Substitutions in a minibinder against a Turicibacter TetR regulator

The target was a TetR family transcriptional regulator from Turicibacter, possibly just one domain of it.

Target sequence: MDKKRQILITARALFNEKGYHQVKMRDISNELGISVGNLTYHYKKKQDIIQAIHQEVYETLNEEHAVETLSDLMNLLRHMIRTLFNEKYYFNDRTIGDELPEFIEEQGRRSIDVKQNVIDGMKKLRENGLLNVDDESIEVVIQFILLSHIGWILDIKELTEEIEDAYINQHLILLKPYLTEAGLKEYEQLKKR

Starting binder: SMEEATELAAKAARYIFDKMSEVAEKNPDDKEVVEAFKVNSEFLLAILKDKDEYLRRQRRLRR

This is the structural model for those sequences.
């Protein structure tokens, strides 16, 4: 594992433990057992570190994820919570926006791309005859899911497979009003009961 | 501005809540759909409370 990656992992852990604003560059260097000078050779400021962390988050969320079935859409949502759960500090620390407004604006723009991936997945399911839903309703239900998942992230203490399954099941049920007869058949298979 | 963005986000979240409430009302006999709406609405409403607190705090800081 290279030094830059070690720094990001360590910094993220400290951000989650103490909050972004409470973590100093010296805390990160001390945890790693390196000098502050060695740390700043790689990342000059704390904000460069959080920017690098969220560049990786964005790249991970934008990995190609083909959606052809309800199961595929649920796997996309599972990928999202698995990725974002590691970033609880970002959703929990309201002061980040006050200190780093340009960073927050950039994450806002990036979130549009991530939302569009889910919307495209819904549109593909409609194209495949699994959903009967108009564009406005797609926007509404996807935005509802994306807003509520922040609450899920903040409420969960440990992301277990059982918790992931509960999260997925809740969001699968929110799509039920829009399922065609073919979509309902797959829905019932996914529920396994 | 951050305050303006927060106010717009809060307004959008209220709109989304209202529209999904209508969906739940159209499916009153489907217990699972009603429960899924309620569970996820509580998380959304918590986000709204947080944004409202932020906006009140910012107004106090400016006087």
């Amino acid at each position: 594992m290279d030094k830059k990656r070690q720094i990001l992992i360590t910094a993220r852990a400290l951000f989650n433990e103490k909050g972004y604003h409470q973590v100093k560059m010296r805390d990160i260097s001390n945890e790693l057992g390196i000098s502050v000078g060695n740390l700043t050779y790689h990342y000059k400021k704390k904000q460069d570190i959080i920017q690098a962390i969220h560049q990786e988050v964005y790249e991970t969320l934008n990995e190609e994820h083909a959606v052809e079935t309800l199961s595929d859409l649920m796997n996309l949502l599972r990928h999202m919570i698995r990725t974002l759960f590691n970033e609880k500090y970002y959703f929990n620390d309201r002061t980040i926006g006050d200190e780093l407004p340009e960073f927050i604006e950039e994450q806002g723009r990036r979130s549009i791309d991530v939302k569009q991936n889910v919307i495209d997945g819904m549109k593909k399911l409609r194209e495949n005859g699994l959903l009967n839903v108009d564009d406005e309703s797609i926007e509404v239900v996807i935005q509802f899911i994306l807003l509520s998942h922040i609450g899920w992230i903040l409420d969960i203490k440990e992301l277990t497979e059982e918790i992931e399954d509960a999260y997925i099941n809740q969001h699968l049920i929110l799509l039920k009003p829009y399922l065609t007869e073919a979509g309902l058949k797959e829905y019932e298979q996914l529920k396994k009961r | 501005s951050m305050e303006e963005a927060t106010e717009l986000a809060a307004k959008a979240a209220r709109y989304i809540f209202d529209k999904m409430s209508e969906v739940a009302e159209k499916n009153p006999d489907d217990k699972e759909v009603v429960e899924a709406f309620k569970v996820n609405s509580e998380f959304l409403l918590a986000i709204l409370k947080d944004k409202d607190e932020y906006l009140r705090r910012q107004r106090r800081l400016r006087r």

The 63-residue binder began as two helices joined by a loop. Both helices lay against a largely hydrophobic target surface around Val140, Phe144 and Leu147. The loop end sat near target Lys176 and Pro177, and the opposite end near target Arg94 and Asp98. Every structure and outcome here came from a prediction model, with nothing measured at the bench.

1. The first variant changed asparagine 40 to glutamine and tyrosine 54 to asparagine. Asn40 had hydrogen-bonded to target Ser148 and Trp152, and Tyr54 to target Asp98. The model said the pair greatly weakened the interface. It could not place the binder reliably; perhaps the altered side-chain lengths spoiled those bonds.

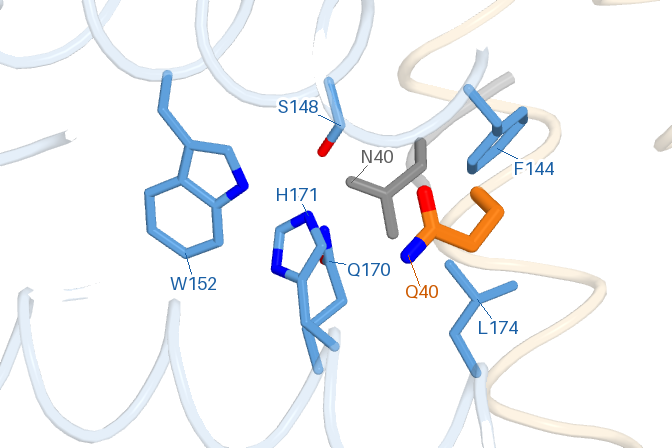
Asparagine 40 to glutamine near target Ser148 and Trp152, with the old side chain gray, the new one orange and target residues blue. Only one of the repeated predictions is pictured each time, with dashes for its possible hydrogen bonds; a bond that most other predictions lack is treated as absent in the text.

2. Next came glutamate 32 to lysine, arginine 57 to histidine and glutamine 58 to isoleucine. Only Glu32 had steady contacts, including salt bridges to target Lys176 and Lys191. The set likely disfavored complex formation strongly. No dependable pose emerged, and putting a positive charge beside those lysines was a plausible cause.

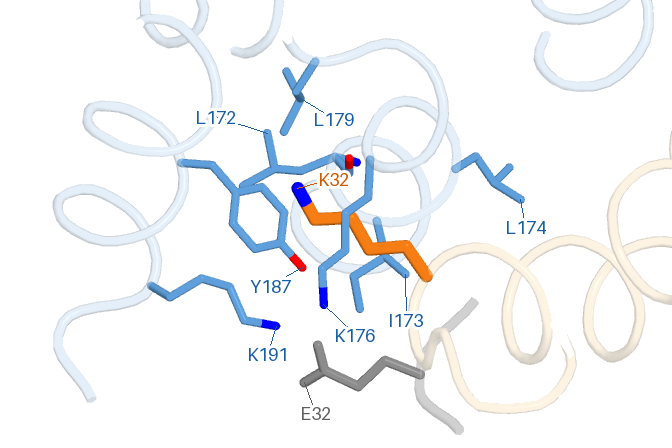
Glutamate 32 to lysine, overlaid on the earlier pose, near target Lys176 and Lys191.

3. This variant took tyrosine 15 to phenylalanine and glutamine 58 to valine. Tyr15 had hydrogen-bonded to target Glu136, while Gln58 had no regular partner. What it did to predicted binding, relative to the running best, was reduce it sharply. Phe15 rested against target Glu136 and Val140 without the hydrogen bond, and Val58 stayed unengaged. Distant contacts with target Ile150 and Arg94 also vanished, which neither substitution readily explained.

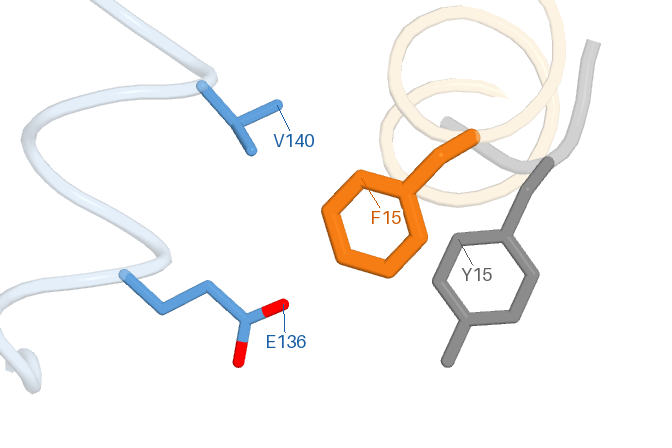
Tyrosine 15 to phenylalanine near target Glu136 and Val140, with the old binder overlaid on the new pose.

4. Lysine 19 to phenylalanine was paired with glutamine 58 to asparagine. Of the two, only Lys19 had touched the target, at Val140. The model said the interface became much weaker. It found no convincing arrangement, so the cause stayed unclear, though a rigid ring may have fitted worse than a flexible chain.

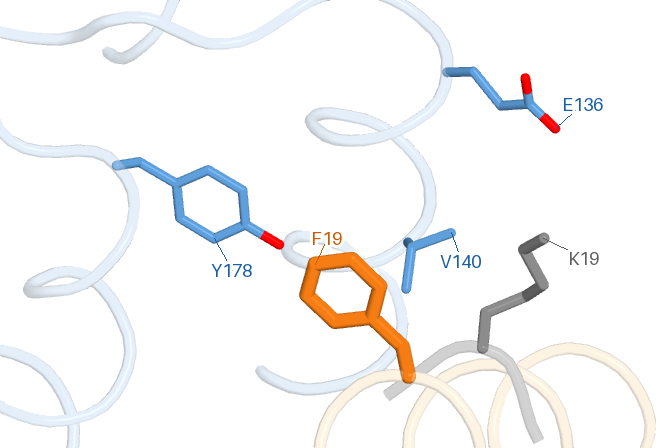
Lysine 19 to phenylalanine near target Glu136, Val140 and Tyr178.

5. The substitutions were aspartate 30 to threonine and phenylalanine 37 to isoleucine. Asp30 had formed a salt bridge with target Lys176, and Phe37 had leaned on target Phe144. Together they likely disfavored complex formation heavily. The pose became uncertain, possibly from losing the charge pair, the aromatic contact or both.

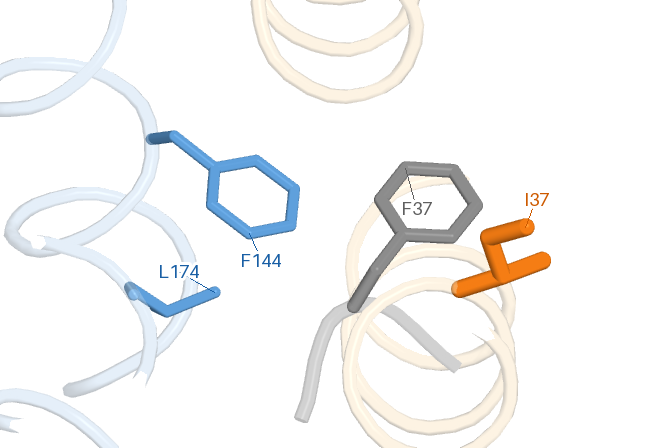
Phenylalanine 37 to isoleucine, overlaid on the earlier pose, near target Phe144 and Leu174.

6. Isoleucine 47 to valine came with glutamine 58 to lysine. Ile47 had touched target Ile150, and Gln58 nothing consistently. The predicted effect on binding was to improve it, making this the running best. Val47 kept its contact, and Lys58 formed a salt bridge with target Asp98, a plausible source of the gain. Binder Met2 and Thr6 also reached target Arg94, although binder Lys51 came near that like charge and binder Tyr15 lost its hydrogen bond.

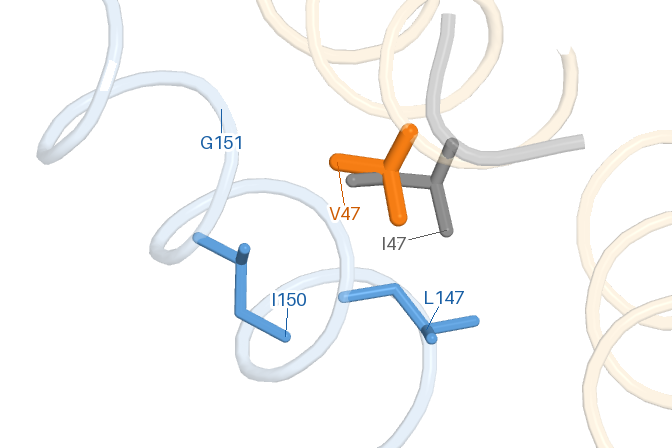
Isoleucine 47 to valine near target Leu147, Ile150 and Gly151.

7. This variant combined valine 33 to isoleucine, glutamate 35 to phenylalanine and lysine 58 to methionine. Val33 had sat against target Lys176 and Pro177, Glu35 had grazed target Gln170, and Lys58 had paired with target Asp98. The model said they weakened the interface considerably. Ile33 kept the same partners and Phe35 met target Gln170, but uncharged Met58 lost the salt bridge, which probably contributed.

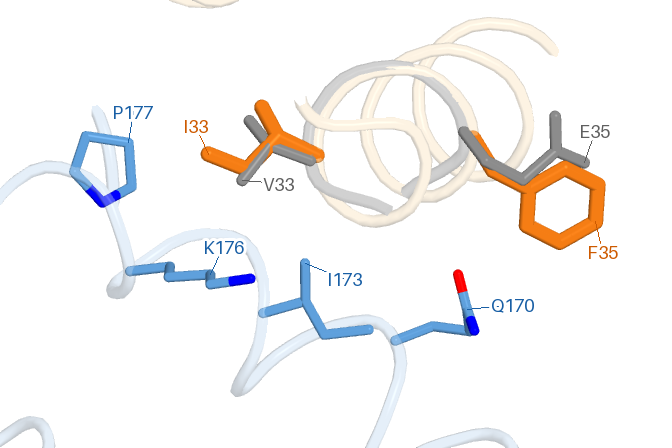
Valine 33 to isoleucine and glutamate 35 to phenylalanine near target Gln170, Lys176 and Pro177.

8. Valine 23 to alanine accompanied glutamate 32 to lysine. Val23 had touched target Pro177, and Glu32 had bridged to target Lys176 and Lys191. The pair likely made complex formation far less favorable. The binder had no trustworthy placement, again consistent with charge repulsion, though the smaller alanine may also have cost packing.

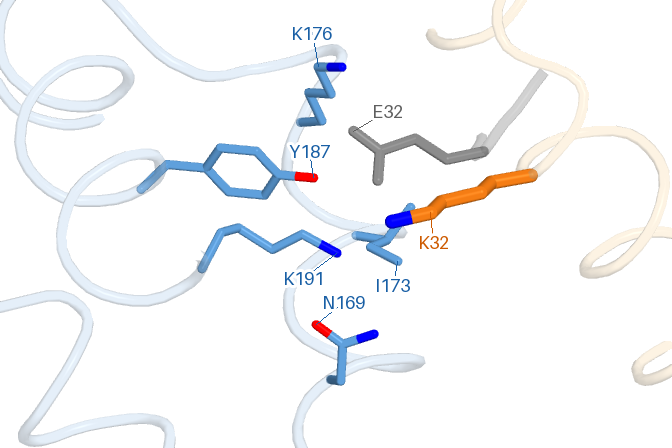
Glutamate 32 to lysine, overlaid on the earlier pose, near target Ile173, Lys176 and Lys191.

9. Next were lysine 19 to asparagine, glutamate 35 to alanine and phenylalanine 37 to leucine. The originals had contacted target Val140, Gln170 (marginally) and Phe144, respectively. What this did to predicted binding was reduce it steeply. The model settled on no clear pose; thinner packing over target Val140 and Phe144 was one possible reason.

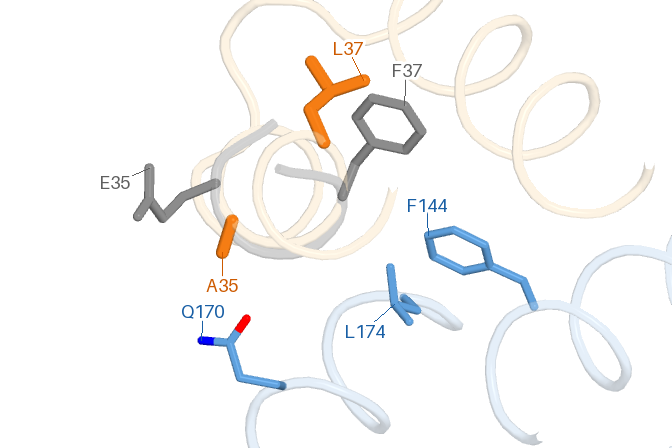
Phenylalanine 37 to leucine and glutamate 35 to alanine, overlaid on the earlier pose, near target Phe144 and Gln170.

10. This variant changed phenylalanine 43 to histidine and aspartate 50 to glutamine. Phe43 had covered target Ser148, Gly151, Trp152 and Asp155, while Asp50 had a salt bridge to target Arg94. The model said the pair strengthened the interface, and it became the running best. His43 retained most of that packing. Gln50 lay against target Arg94 and hydrogen-bonded to the target's Phe91 backbone, while binder Thr6 gained a hydrogen bond to Arg94. These bonds may have outweighed losing the salt bridge and the bond from binder Asn40 to target Trp152.

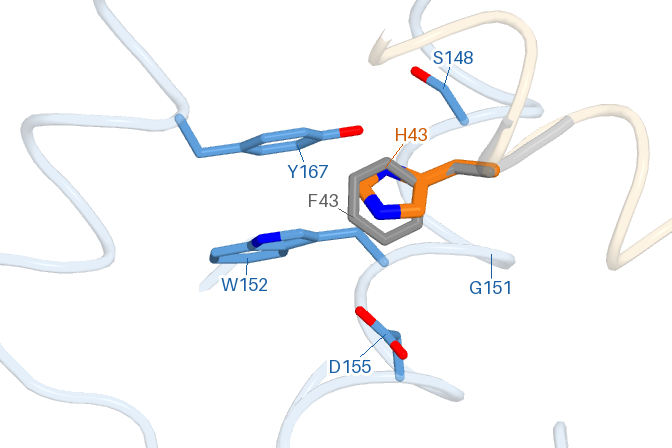
Phenylalanine 43 to histidine near target Ser148, Gly151, Trp152 and Asp155.

11. Threonine 6 to isoleucine came with phenylalanine 37 to leucine. Thr6 had hydrogen-bonded to target Arg94, and Phe37 had touched target Phe144. The pair likely disfavored complex formation. Leu37 reached target Phe144 and Leu174, and new hydrogen bonds appeared elsewhere, but Ile6 and binder Met2 both lost hold of the target. Removing the threonine hydroxyl may have loosened that end of the helix.

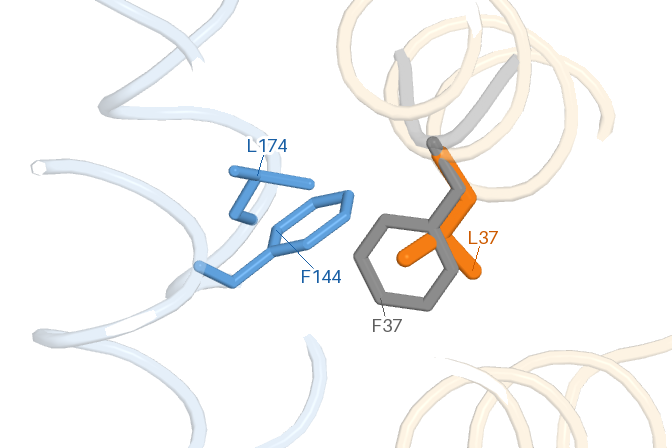
Phenylalanine 37 to leucine near target Phe144 and Leu174.

12. The substitutions were alanine 13 to methionine and glutamate 32 to leucine. Ala13 had only brushed target Leu147; Glu32 had engaged target Ile173, Lys176, Tyr187 and Lys191. The predicted effect on binding was a large reduction. Met13 settled against target Leu147, but Leu32 held no lasting contact, and binder Thr6 left target Arg94. Either the lost glutamate contacts or a shift forced by the bulkier methionine could have been responsible.

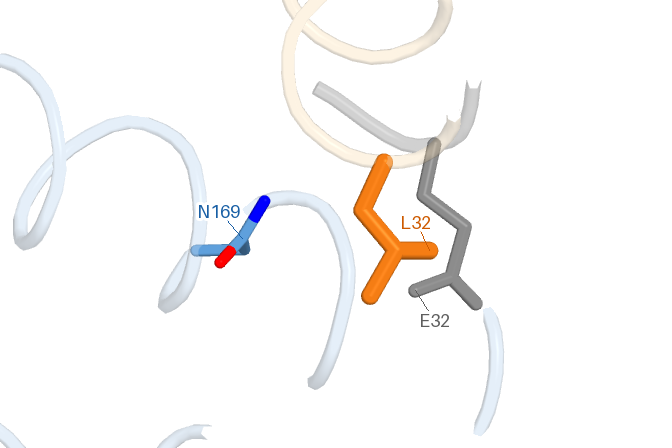
Glutamate 32 to leucine near target Asn169, with the old binder overlaid on the new pose.

13. This variant combined alanine 9 to glutamine, isoleucine 16 to valine and lysine 51 to methionine. Ala9 had no steady partner, Ile16 had touched target Val140, Gln143, Phe144 and Leu147, and Lys51 had lain against target Arg94. The model said the interface strengthened, giving a new running best. Gln9 hydrogen-bonded to target Arg94, and Met51 kept its packing without the like charge, both plausibly helpful. Val16 gave up target Leu147, while binder Asn40 gained bonds to target Trp152 and the Gln170 backbone.

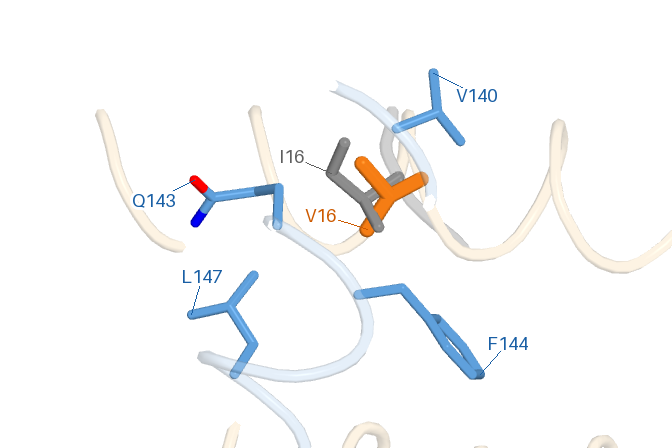
Isoleucine 16 to valine near target Val140, Gln143, Phe144 and Leu147.

14. Methionine 2 to isoleucine was paired with glutamate 32 to proline. Met2 had touched target Arg94, Gly97 and Ile104, and Glu32 still had its salt bridges to target Lys176 and Lys191. The pair likely left complex formation about unchanged, and the running best stayed. Ile2 swapped target Arg94 for Asp98, and Pro32 kept only target Ile173. The salt bridges thus seemed dispensable here, perhaps because proline suited the start of the helix and retained packing that leucine had lost.

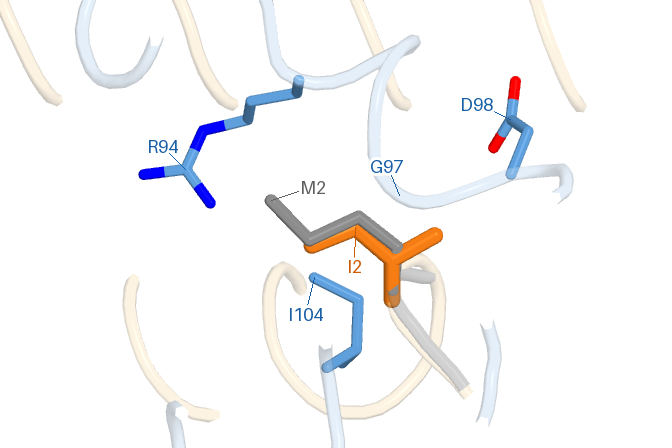
Methionine 2 to isoleucine near target Arg94, Gly97, Asp98 and Ile104.

15. This variant took phenylalanine 17 to leucine, methionine 20 to phenylalanine and valine 33 to isoleucine. Phe17 had skimmed target Phe144, Met20 had covered target Val140, Val141 and Phe144, and Val33 had touched target Lys176 and Pro177. What it did to predicted binding was reduce it. Phe20 added target Leu174 and the other two kept their partners, but binder Asn40 lost bonds to target Gln170 and His171, and binder Asn27 left target Pro177. Extra bulk may have nudged the binder out of place.

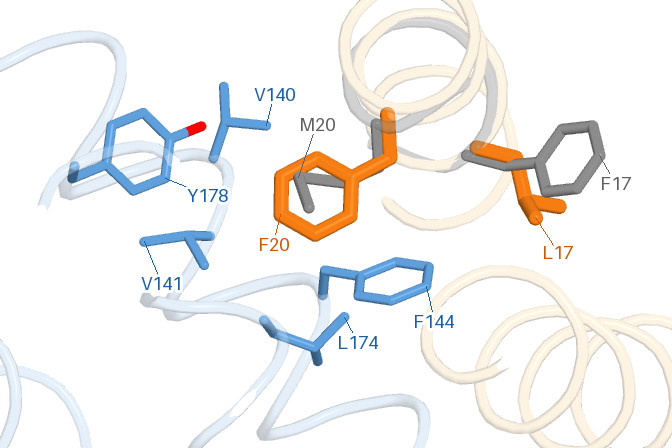
Methionine 20 to phenylalanine and phenylalanine 17 to leucine near target Val140, Phe144 and Leu174.

The best design overall was variant 13, which carried the substitutions from variants 6, 10 and 13. Its interface was confidently modelled, and its predicted binding was far better than the start's.

Final binder: SMEEATELQAKAARYVFDKMSEVAEKNPDDKEVVEAFKVNSEHLLAVLKQMDEYLRRKRRLRR

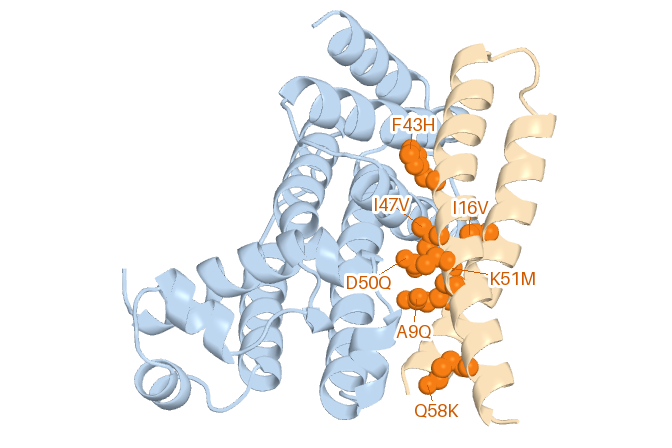
The final complex, with the target pale blue, the binder pale orange and side chains that differ from the start as orange spheres.

Since substitutions always came in groups, the evidence for any single position was indirect. The predictions favored a hydrophobic center, with binder Val16, Met20, Phe37, Leu44 and Val47 covering the target from Val140 to Ile150, and binder Asn40 and His43 supplying hydrogen bonds alongside. Around target Arg94 they favored neutral side chains: polar ones at binder positions 6, 9 and 50, and methionine at 51. Target Asp98 suited binder Tyr54 and a positive Lys58, while target Lys176 and Lys191 suited acidic residues at binder positions 30 and 32, although proline was tolerated at 32.

What the predictions suggested avoiding was positive charge beside target Arg94 or those lysines, replacing binder Lys19 or Phe37, and extra bulk at binder positions 13, 20 and 33.